Biochemist: The target is the PP4R3 EVH1-like domain-containing protein from barley: MPGKKNAEPEPAPATAAFPPQLPPMPRAKVFRLNDGGGWDDYGAGLVTVDYLEGLASAHEAVLAVIDAEDKEAMLLHRITPDDIYRRHRGTLISWSDPVSGMTLSLSFRDAAACSDVWDTICQVQRKLRPDS

The starting minibinder is: QNEKDYTPAEKELIKTVEKNKNWWELEENPKTPEQKAKRKAKRKKYKARRKEMKKLPIFQRFGPEDMRRFMRKYGLKQ

Here is the predicted structure of the unmutated complex.
């Protein structure tokens, strides 16, 4: 009866601790532009783009990066229709936050993950705009 | 293909990513005690940087009820 022992699990993935109803969240490293023109590494996290479901039905959307080990938000960025996002090399997304003046970027491990997040940001921006 | 249109910051980002592209294995799957210690030291640096960033208005732009619901939906800590 070899191979019937499915009791020894693989190492659990980091996202196993998240509620199961959530969509898959791609991994990315967060960088922030510093005053010297370099990019500071803030570590890797799980990326999600989602609406904030408020009682007022204010259609607000967030790009969040979550540290899977400590369950803390590393980044919370409010998406607006006027934000300008740039994509580089198929795996990088960058933008500047007009309120804080910070410039931030996400580095994905592969282009497919980057494309999924990019496409979601674009869909969200279209829905946030008045009829155009 | 339009690399001549990159800003200086974007060019520097690309260099930074290229220099660091092998770090995913250390962050996700450290194997030796030395690698685990190195990962722990890097995480300490990341958390200090994140702590300073959380003081900025970017985290303050959400209403408290919307933020509470988001944190509950994703199982996040404050």
């Amino acid at each position: 009866m070899p191979g019937k022992k499915n009791a020894e699990p693989e190492p659990a993935p980091a996202t196993a601790a998240f509620p199961p109803q959530l969509p898959p969240m791609p991994r990315a490293k967060v960088f922030r532009l510093n005053d010297g023109g370099g990019w500071d590494d803030y570590g890797a996290g799980l990326v999600t783009v989602d609406y904030l479901e408020g009682l007022a039905s204010a259609h607000e959307a967030v790009l969040a990066v979550i540290d899977a080990e400590d369950k803390e938000a590393m980044l919370l960025h409010r998406i607006t229709p006027d934000d300008i996002y740039r994509r580089h090399r198929g795996t990088l997304i960058s933008w500047s936050d007009p309120v804080s003046g910070m410039t931030l970027s996400l580095s994905f491990r592969d282009a497919a993950a980057c494309s999924d997040v990019w496409d979601t940001i674009c869909q969200v921006q279209r829905k946030l705009r008045p009829d155009s | 293909q339009n690399e001549k249109d990159y800003t200086p910051a974007e060019k520097e980002l690309i260099k930074t990513v290229e220099k660091n592209k092998n770090w995913w294995e250390l962050e996700e799957n450290p194997k030796t005690p030395e690698q685990k210690a190195k990962r722990k030291a890097k995480r300490k640096k990341y958390k200090a940087r994140r702590k300073e960033m959380k003081k900025l208005p970017i985290f303050q732009r959400f209403g408290p009820e919307d933020m509470r619901r988001f944190m509950r939906k994703y199982g996040l800590k404050q």

Structural biologist: All structures and outcomes here come from computation, not from measurement.

Biochemist: What do binder changes I14D and R69Y do?

Structural biologist: I14, in helix 1, rests against target R89; R69, in helix 4, grazes target E53. Predicted binding is unchanged, so the start remains the running best. D14 forms a salt bridge with R89 and Y69 hydrogen-bonds to the target's Y51 backbone, but binder E18 loses its own bridge to R89, perhaps cancelling the benefit.

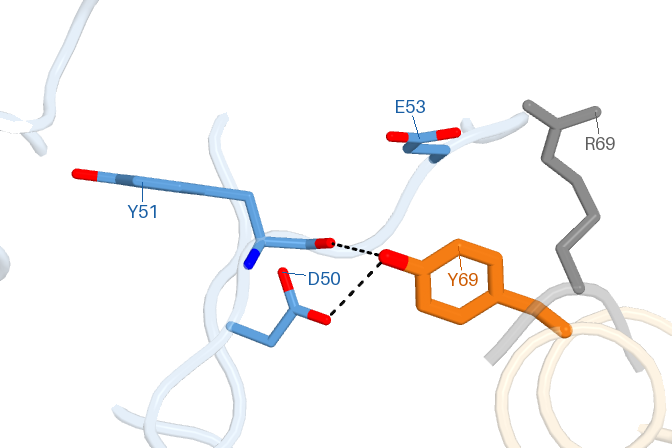
R69Y beside target D50, Y51 and E53, with the old side chain gray, the new one orange and target residues blue. These views use one predicted model apiece and draw its polar contacts as dashes; only those that persist from model to model count as bonds in the text.

Biochemist: How about Y6L, A9Q, L13Y and R43D?

Structural biologist: Y6 skims target H88, A9 meets L33 and W39, and L13 sits among F31, W39, L92 and S105. In helix 2, R43 pairs with target D67, E69 and D70. This is a large predicted loss. Y13 adds hydrogen bonds, but D43 replaces those salt bridges with a negative charge near E69, a likely source of repulsion.

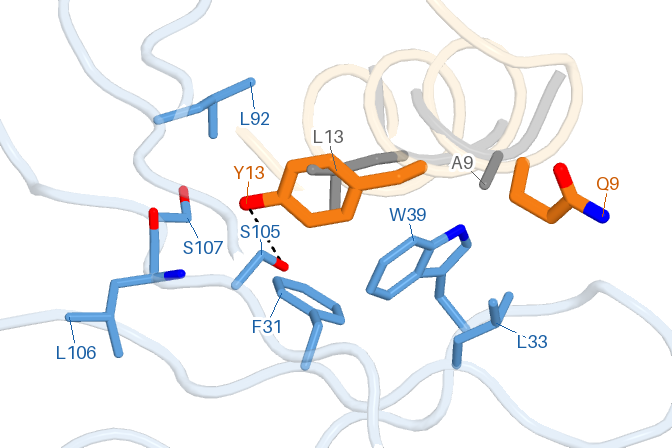
L13Y and A9Q near target F31, L33, W39 and L92.

Biochemist: And L56S, I58M, F59W and M71F?

Structural biologist: L56 touches target M102. In helix 3, I58 meets target H77, D97 and M102, while F59 lies on A73, L75 and L76. M71 has no lasting partner. The mutant is predicted to strengthen binding and becomes the running best. M58 now reaches target L75 and L104, W59 adds M74, and F71 covers A73 and L76. Broader hydrophobic burial probably helps, though no change is isolated.

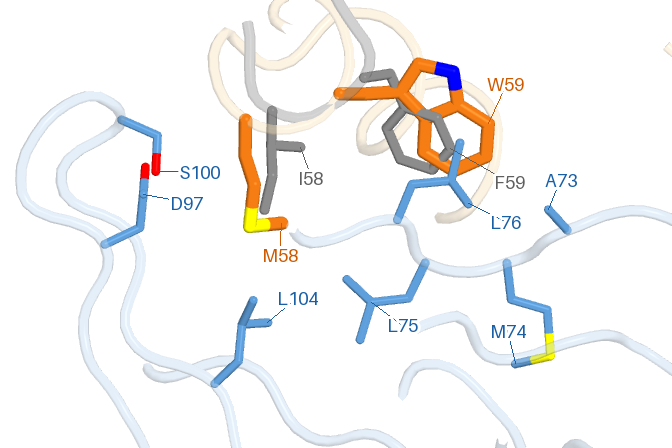
I58M and F59W with target A73, M74, L75, L76 and L104.

Biochemist: What happens with E10K, Y46N, D66H and Y74M?

Structural biologist: E10 bridges to target R86, Y46 hydrogen-bonds to K29 and D41, and D66 touches L52. Binder Y74 nestles among target L22, M25 and I66, hydrogen-bonding to T48 and D50. Predicted affinity is much lower. Those polar bonds disappear and the methionine hardly reaches the target, so several losses may add up.

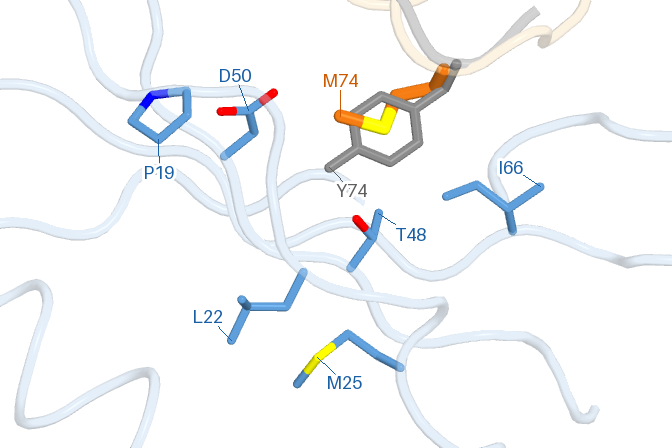
Y74M near target L22, M25, T48, D50 and I66.

Biochemist: What about E12Q, I14V, R61A and R72K?

Structural biologist: E12 touches target W39 and I14 touches R89. R61 pairs with target D97 but lies near positive R78; R72 has no regular partner. Predicted binding is improved, making this the running best. Q12 and V14 keep the same neighbors, while A61's backbone hydrogen-bonds to R78. Relieving repulsion may outweigh the lost salt bridge.

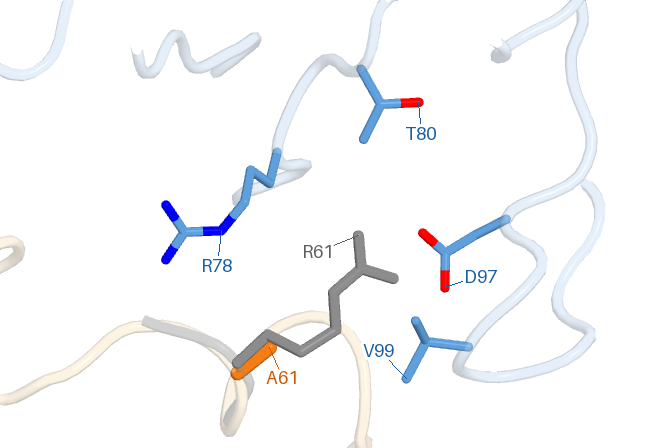
R61A beside target R78, D97 and V99.

Biochemist: Next, R43K, M53S, F71D and Y74F?

Structural biologist: R43 holds the target's acidic loop, M53 touches Y42, L75 and M102, F71 covers A73 and L76, and Y74 bonds to T48 and D50. They are predicted to impair binding severely. K43 misses target D70, S53 retains only Y42, D71 loses contact, and F74 lacks the hydrogen-bonding hydroxyl. Any could contribute.

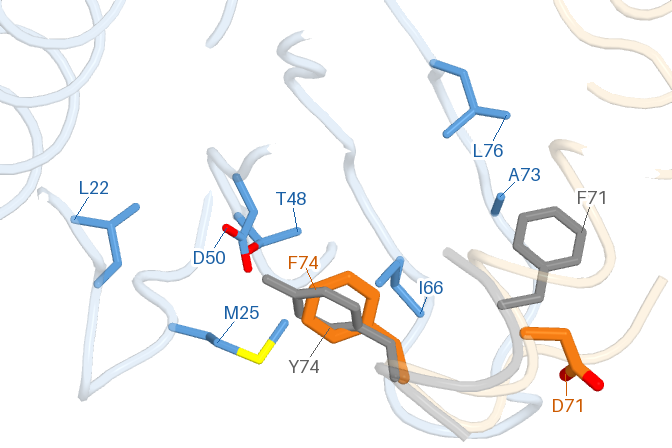
Y74F and F71D near target T48, D50, A73 and L76.

Biochemist: How do E18W, R49K, E52W and D66V fare?

Structural biologist: E18, R49 and D66 form salt bridges with target R89, D40 and R78, respectively; E52 brushes Y42. The result is a predicted loss. W52 gains target R32 and M102, but all those bridges go, and the added bulk apparently cannot compensate.

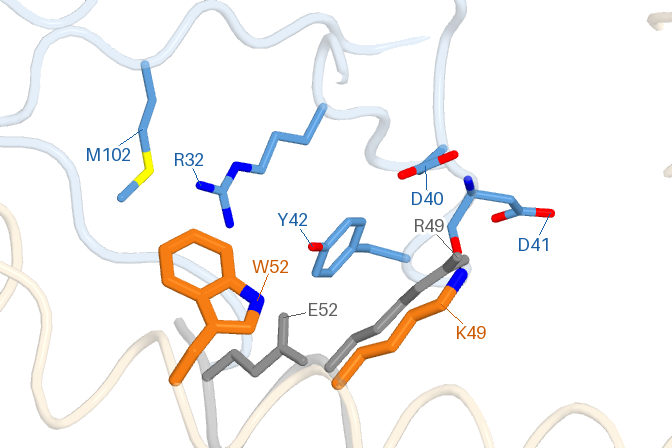
R49K and E52W with target R32, D40, Y42 and M102.

Biochemist: And Q12E, W59F, F62V and D66G?

Structural biologist: Q12 touches target W39, W59 spans A73 to L76, F62 lies among L52, V62, L76 and R78, and D66 pairs with R78. Predicted affinity stays about level, and the running best stands. F59 and the valine cover less surface but keep target L76, and glycine removes a charge near target E60. These effects may balance.

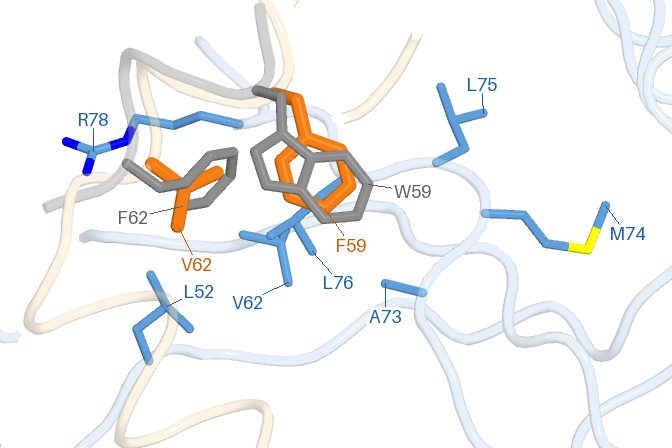
F62V and W59F near target L52, V62, M74 and L76.

Biochemist: What of N22E and W23I?

Structural biologist: In helix 1, N22 has no stable partner, while W23 lies across target R27, A28, K29, A44 and R109. They bring a predicted gain and are carried forward. I23 scarcely meets the target, but binder V17 gains F31 and S107, and N20 hydrogen-bonds to K29. Removing a bulky ring may let the helix settle better.

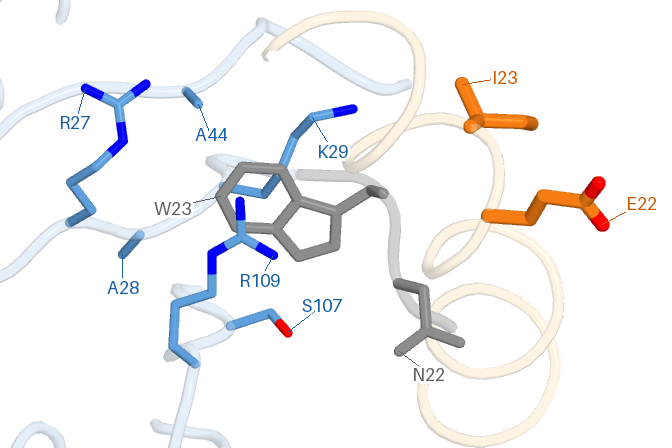
W23I and N22E near target R27, K29, A44 and R109.

Biochemist: What follows from E27G, K54N, K73Y and Y74F?

Structural biologist: E27, K54 and K73 pair with target K29, E72 and D50, respectively, and Y74 bonds to T48 and D50. Predicted binding is sharply reduced. The salt bridges vanish, and F74 retains only a contact with T48. Every mutant replacing Y74 so far fares badly, suggesting its hydroxyl matters, though it never changes alone.

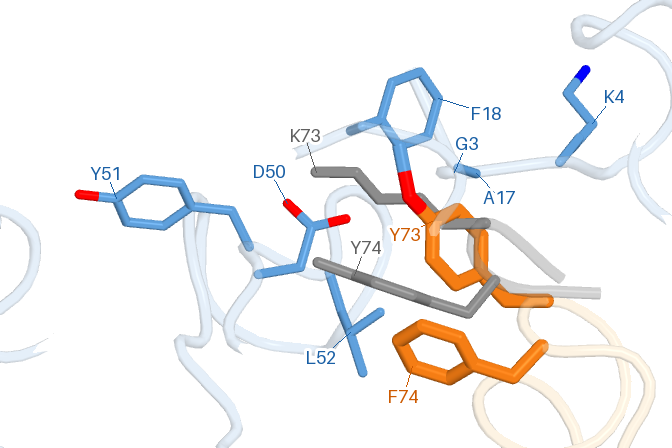
Y74F and K73Y near target F18, D50 and L52.

Biochemist: And N20H, W24F, E28I and F62Y?

Structural biologist: N20 hydrogen-bonds to target K29 and D41, W24 covers R27, A28, K29, A44 and R109, E28 pairs with both arginines, and F62 touches L52 and L76. Predicted affinity is lower. Y62 adds a hydrogen bond, but H20 and I28 give up their polar bonds and F24 misses R27, plausibly loosening helix 1.

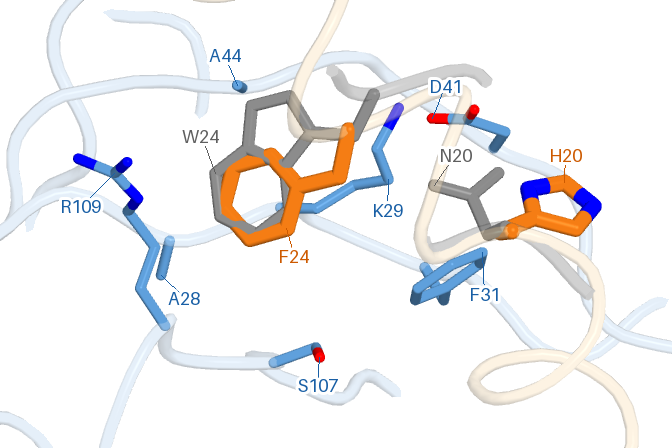
W24F and N20H with target K29, F31, D41 and R109.

Biochemist: What about W24Q, R39K, W59F and F62V?

Structural biologist: W24 covers the target's R27 patch, R39 pairs with E69, and W59 and F62 flank L76. These are predicted to weaken binding greatly. K39 keeps its bridge, but Q24 nearly loses contact and the smaller residues at 59 and 62 cover less. Since that pair was tolerated earlier, W24Q is a leading suspect.

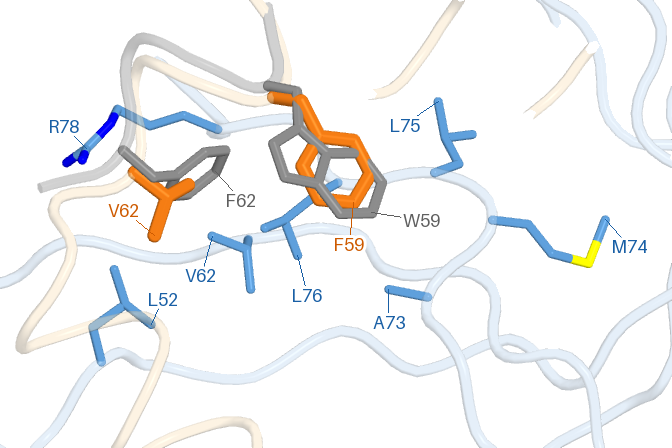
W59F and F62V beside target L52, M74, L75 and L76.

Biochemist: Suppose W24Q, W59F and F62V come with D66G instead?

Structural biologist: D66 touches target L52, near negative E60; the others start as before. Predicted binding is reduced, though less steeply. Q24 again makes little contact. Keeping R39 or removing the charge near E60 may soften the loss.

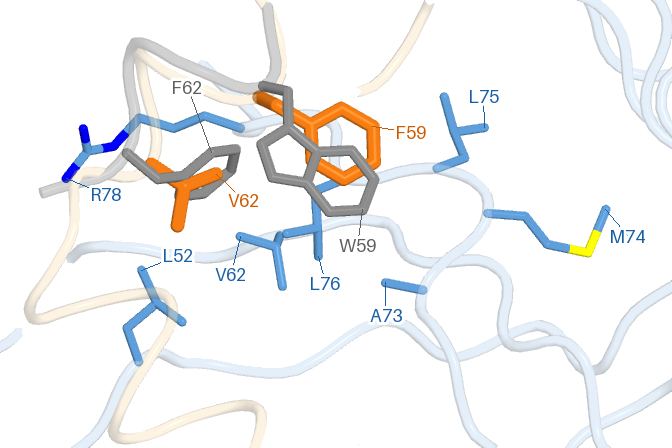
F62V and W59F with target L52, V62, L76 and R78.

Biochemist: How about W24L and R49D?

Structural biologist: W24 spans the same patch, and R49 bonds to target D40 and the D41 backbone. This pair is predicted to impair binding. L24 reaches only K29, and D49 keeps only Y42. A broad ring probably suits the first site, and a positive charge the second.

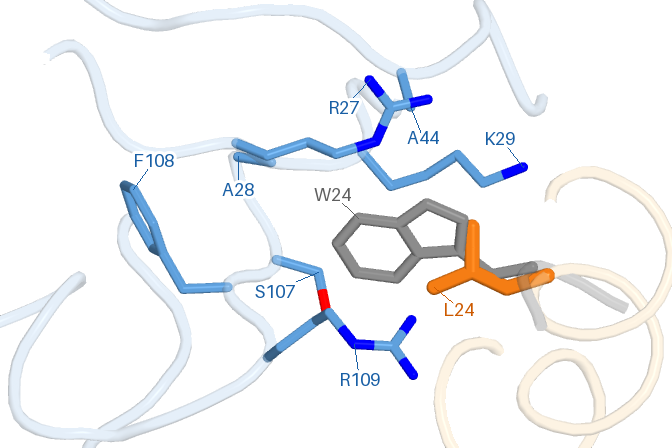
W24L near target R27, K29, A44 and R109.

Biochemist: And L13F with E18L?

Structural biologist: L13 sits among target F31, W39, L92 and S105; E18 pairs with R89. Predicted affinity drops. F13 keeps the same neighbors, while L18 forfeits the bridge. That loss, or crowding by the ring, may be responsible.

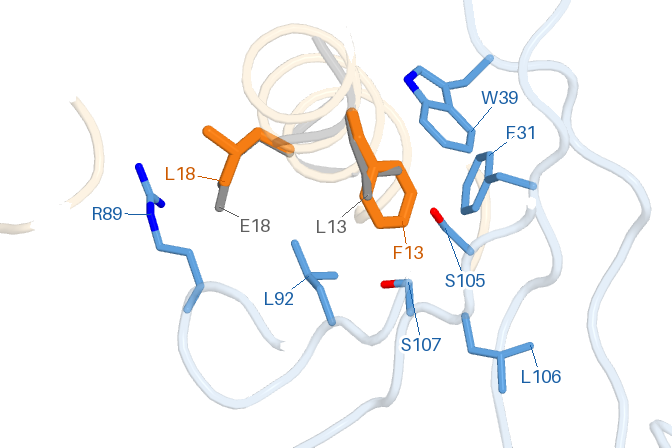
L13F and E18L near target F31, W39, R89 and L92.

Biochemist: What do N20P and K77R do?

Structural biologist: N20 bonds to target K29 and D41, and K77 makes a backbone hydrogen bond with target K71. They give a predicted loss. R77 adds a bridge to target E72, but P20 loses contact and neighboring helix 1 contacts slip. Proline probably distorts the helix.

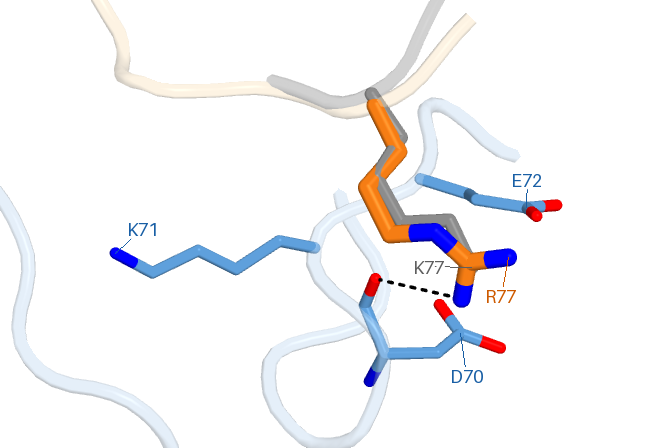
K77R beside target D70, K71 and E72.

Biochemist: Which design is best overall, and what does this target want?

Structural biologist: The best carries L56S, I58M, F59W, M71F, E12Q, I14V, R61A, R72K, N22E and W23I, a large predicted gain over the start: QNEKDYTPAEKQLVKTVEKNKEIWELEENPKTPEQKAKRKAKRKKYKARRKEMKKSPMWQAFGPEDMRRFFKKYGLKQ

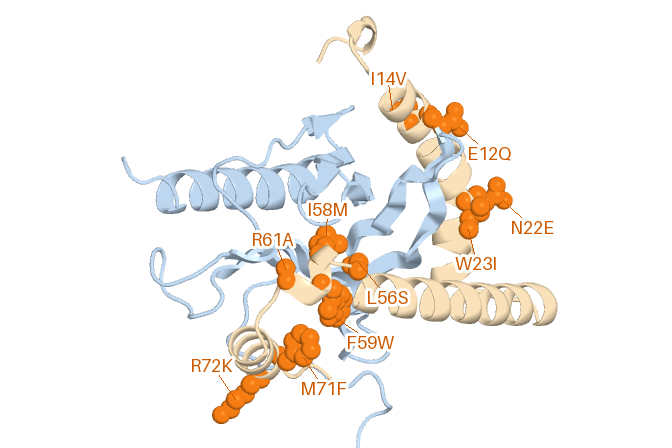
The final complex, target pale blue and binder pale orange, with side chains that differ from the start as orange spheres.

Structural biologist: Although no change appears alone, the predictions favor tyrosine at binder position 74, bonding to target T48 and D50, and tryptophan at 24, beside R27 and R109. They favor leucine at 13 near target F31 and W39, and hydrophobic side chains at 58, 59, 62 and 71 around target L75 and L76, with some latitude at 59 and 62.

Around those anchors, they favor binder R43 and R49 facing the target's acidic residues, E18 and E28 facing its arginines, N20 for hydrogen bonds, and smaller side chains at 23 and 61. They argue against acids at 43, 49 or 71, proline at 20, and replacing W24 or Y74.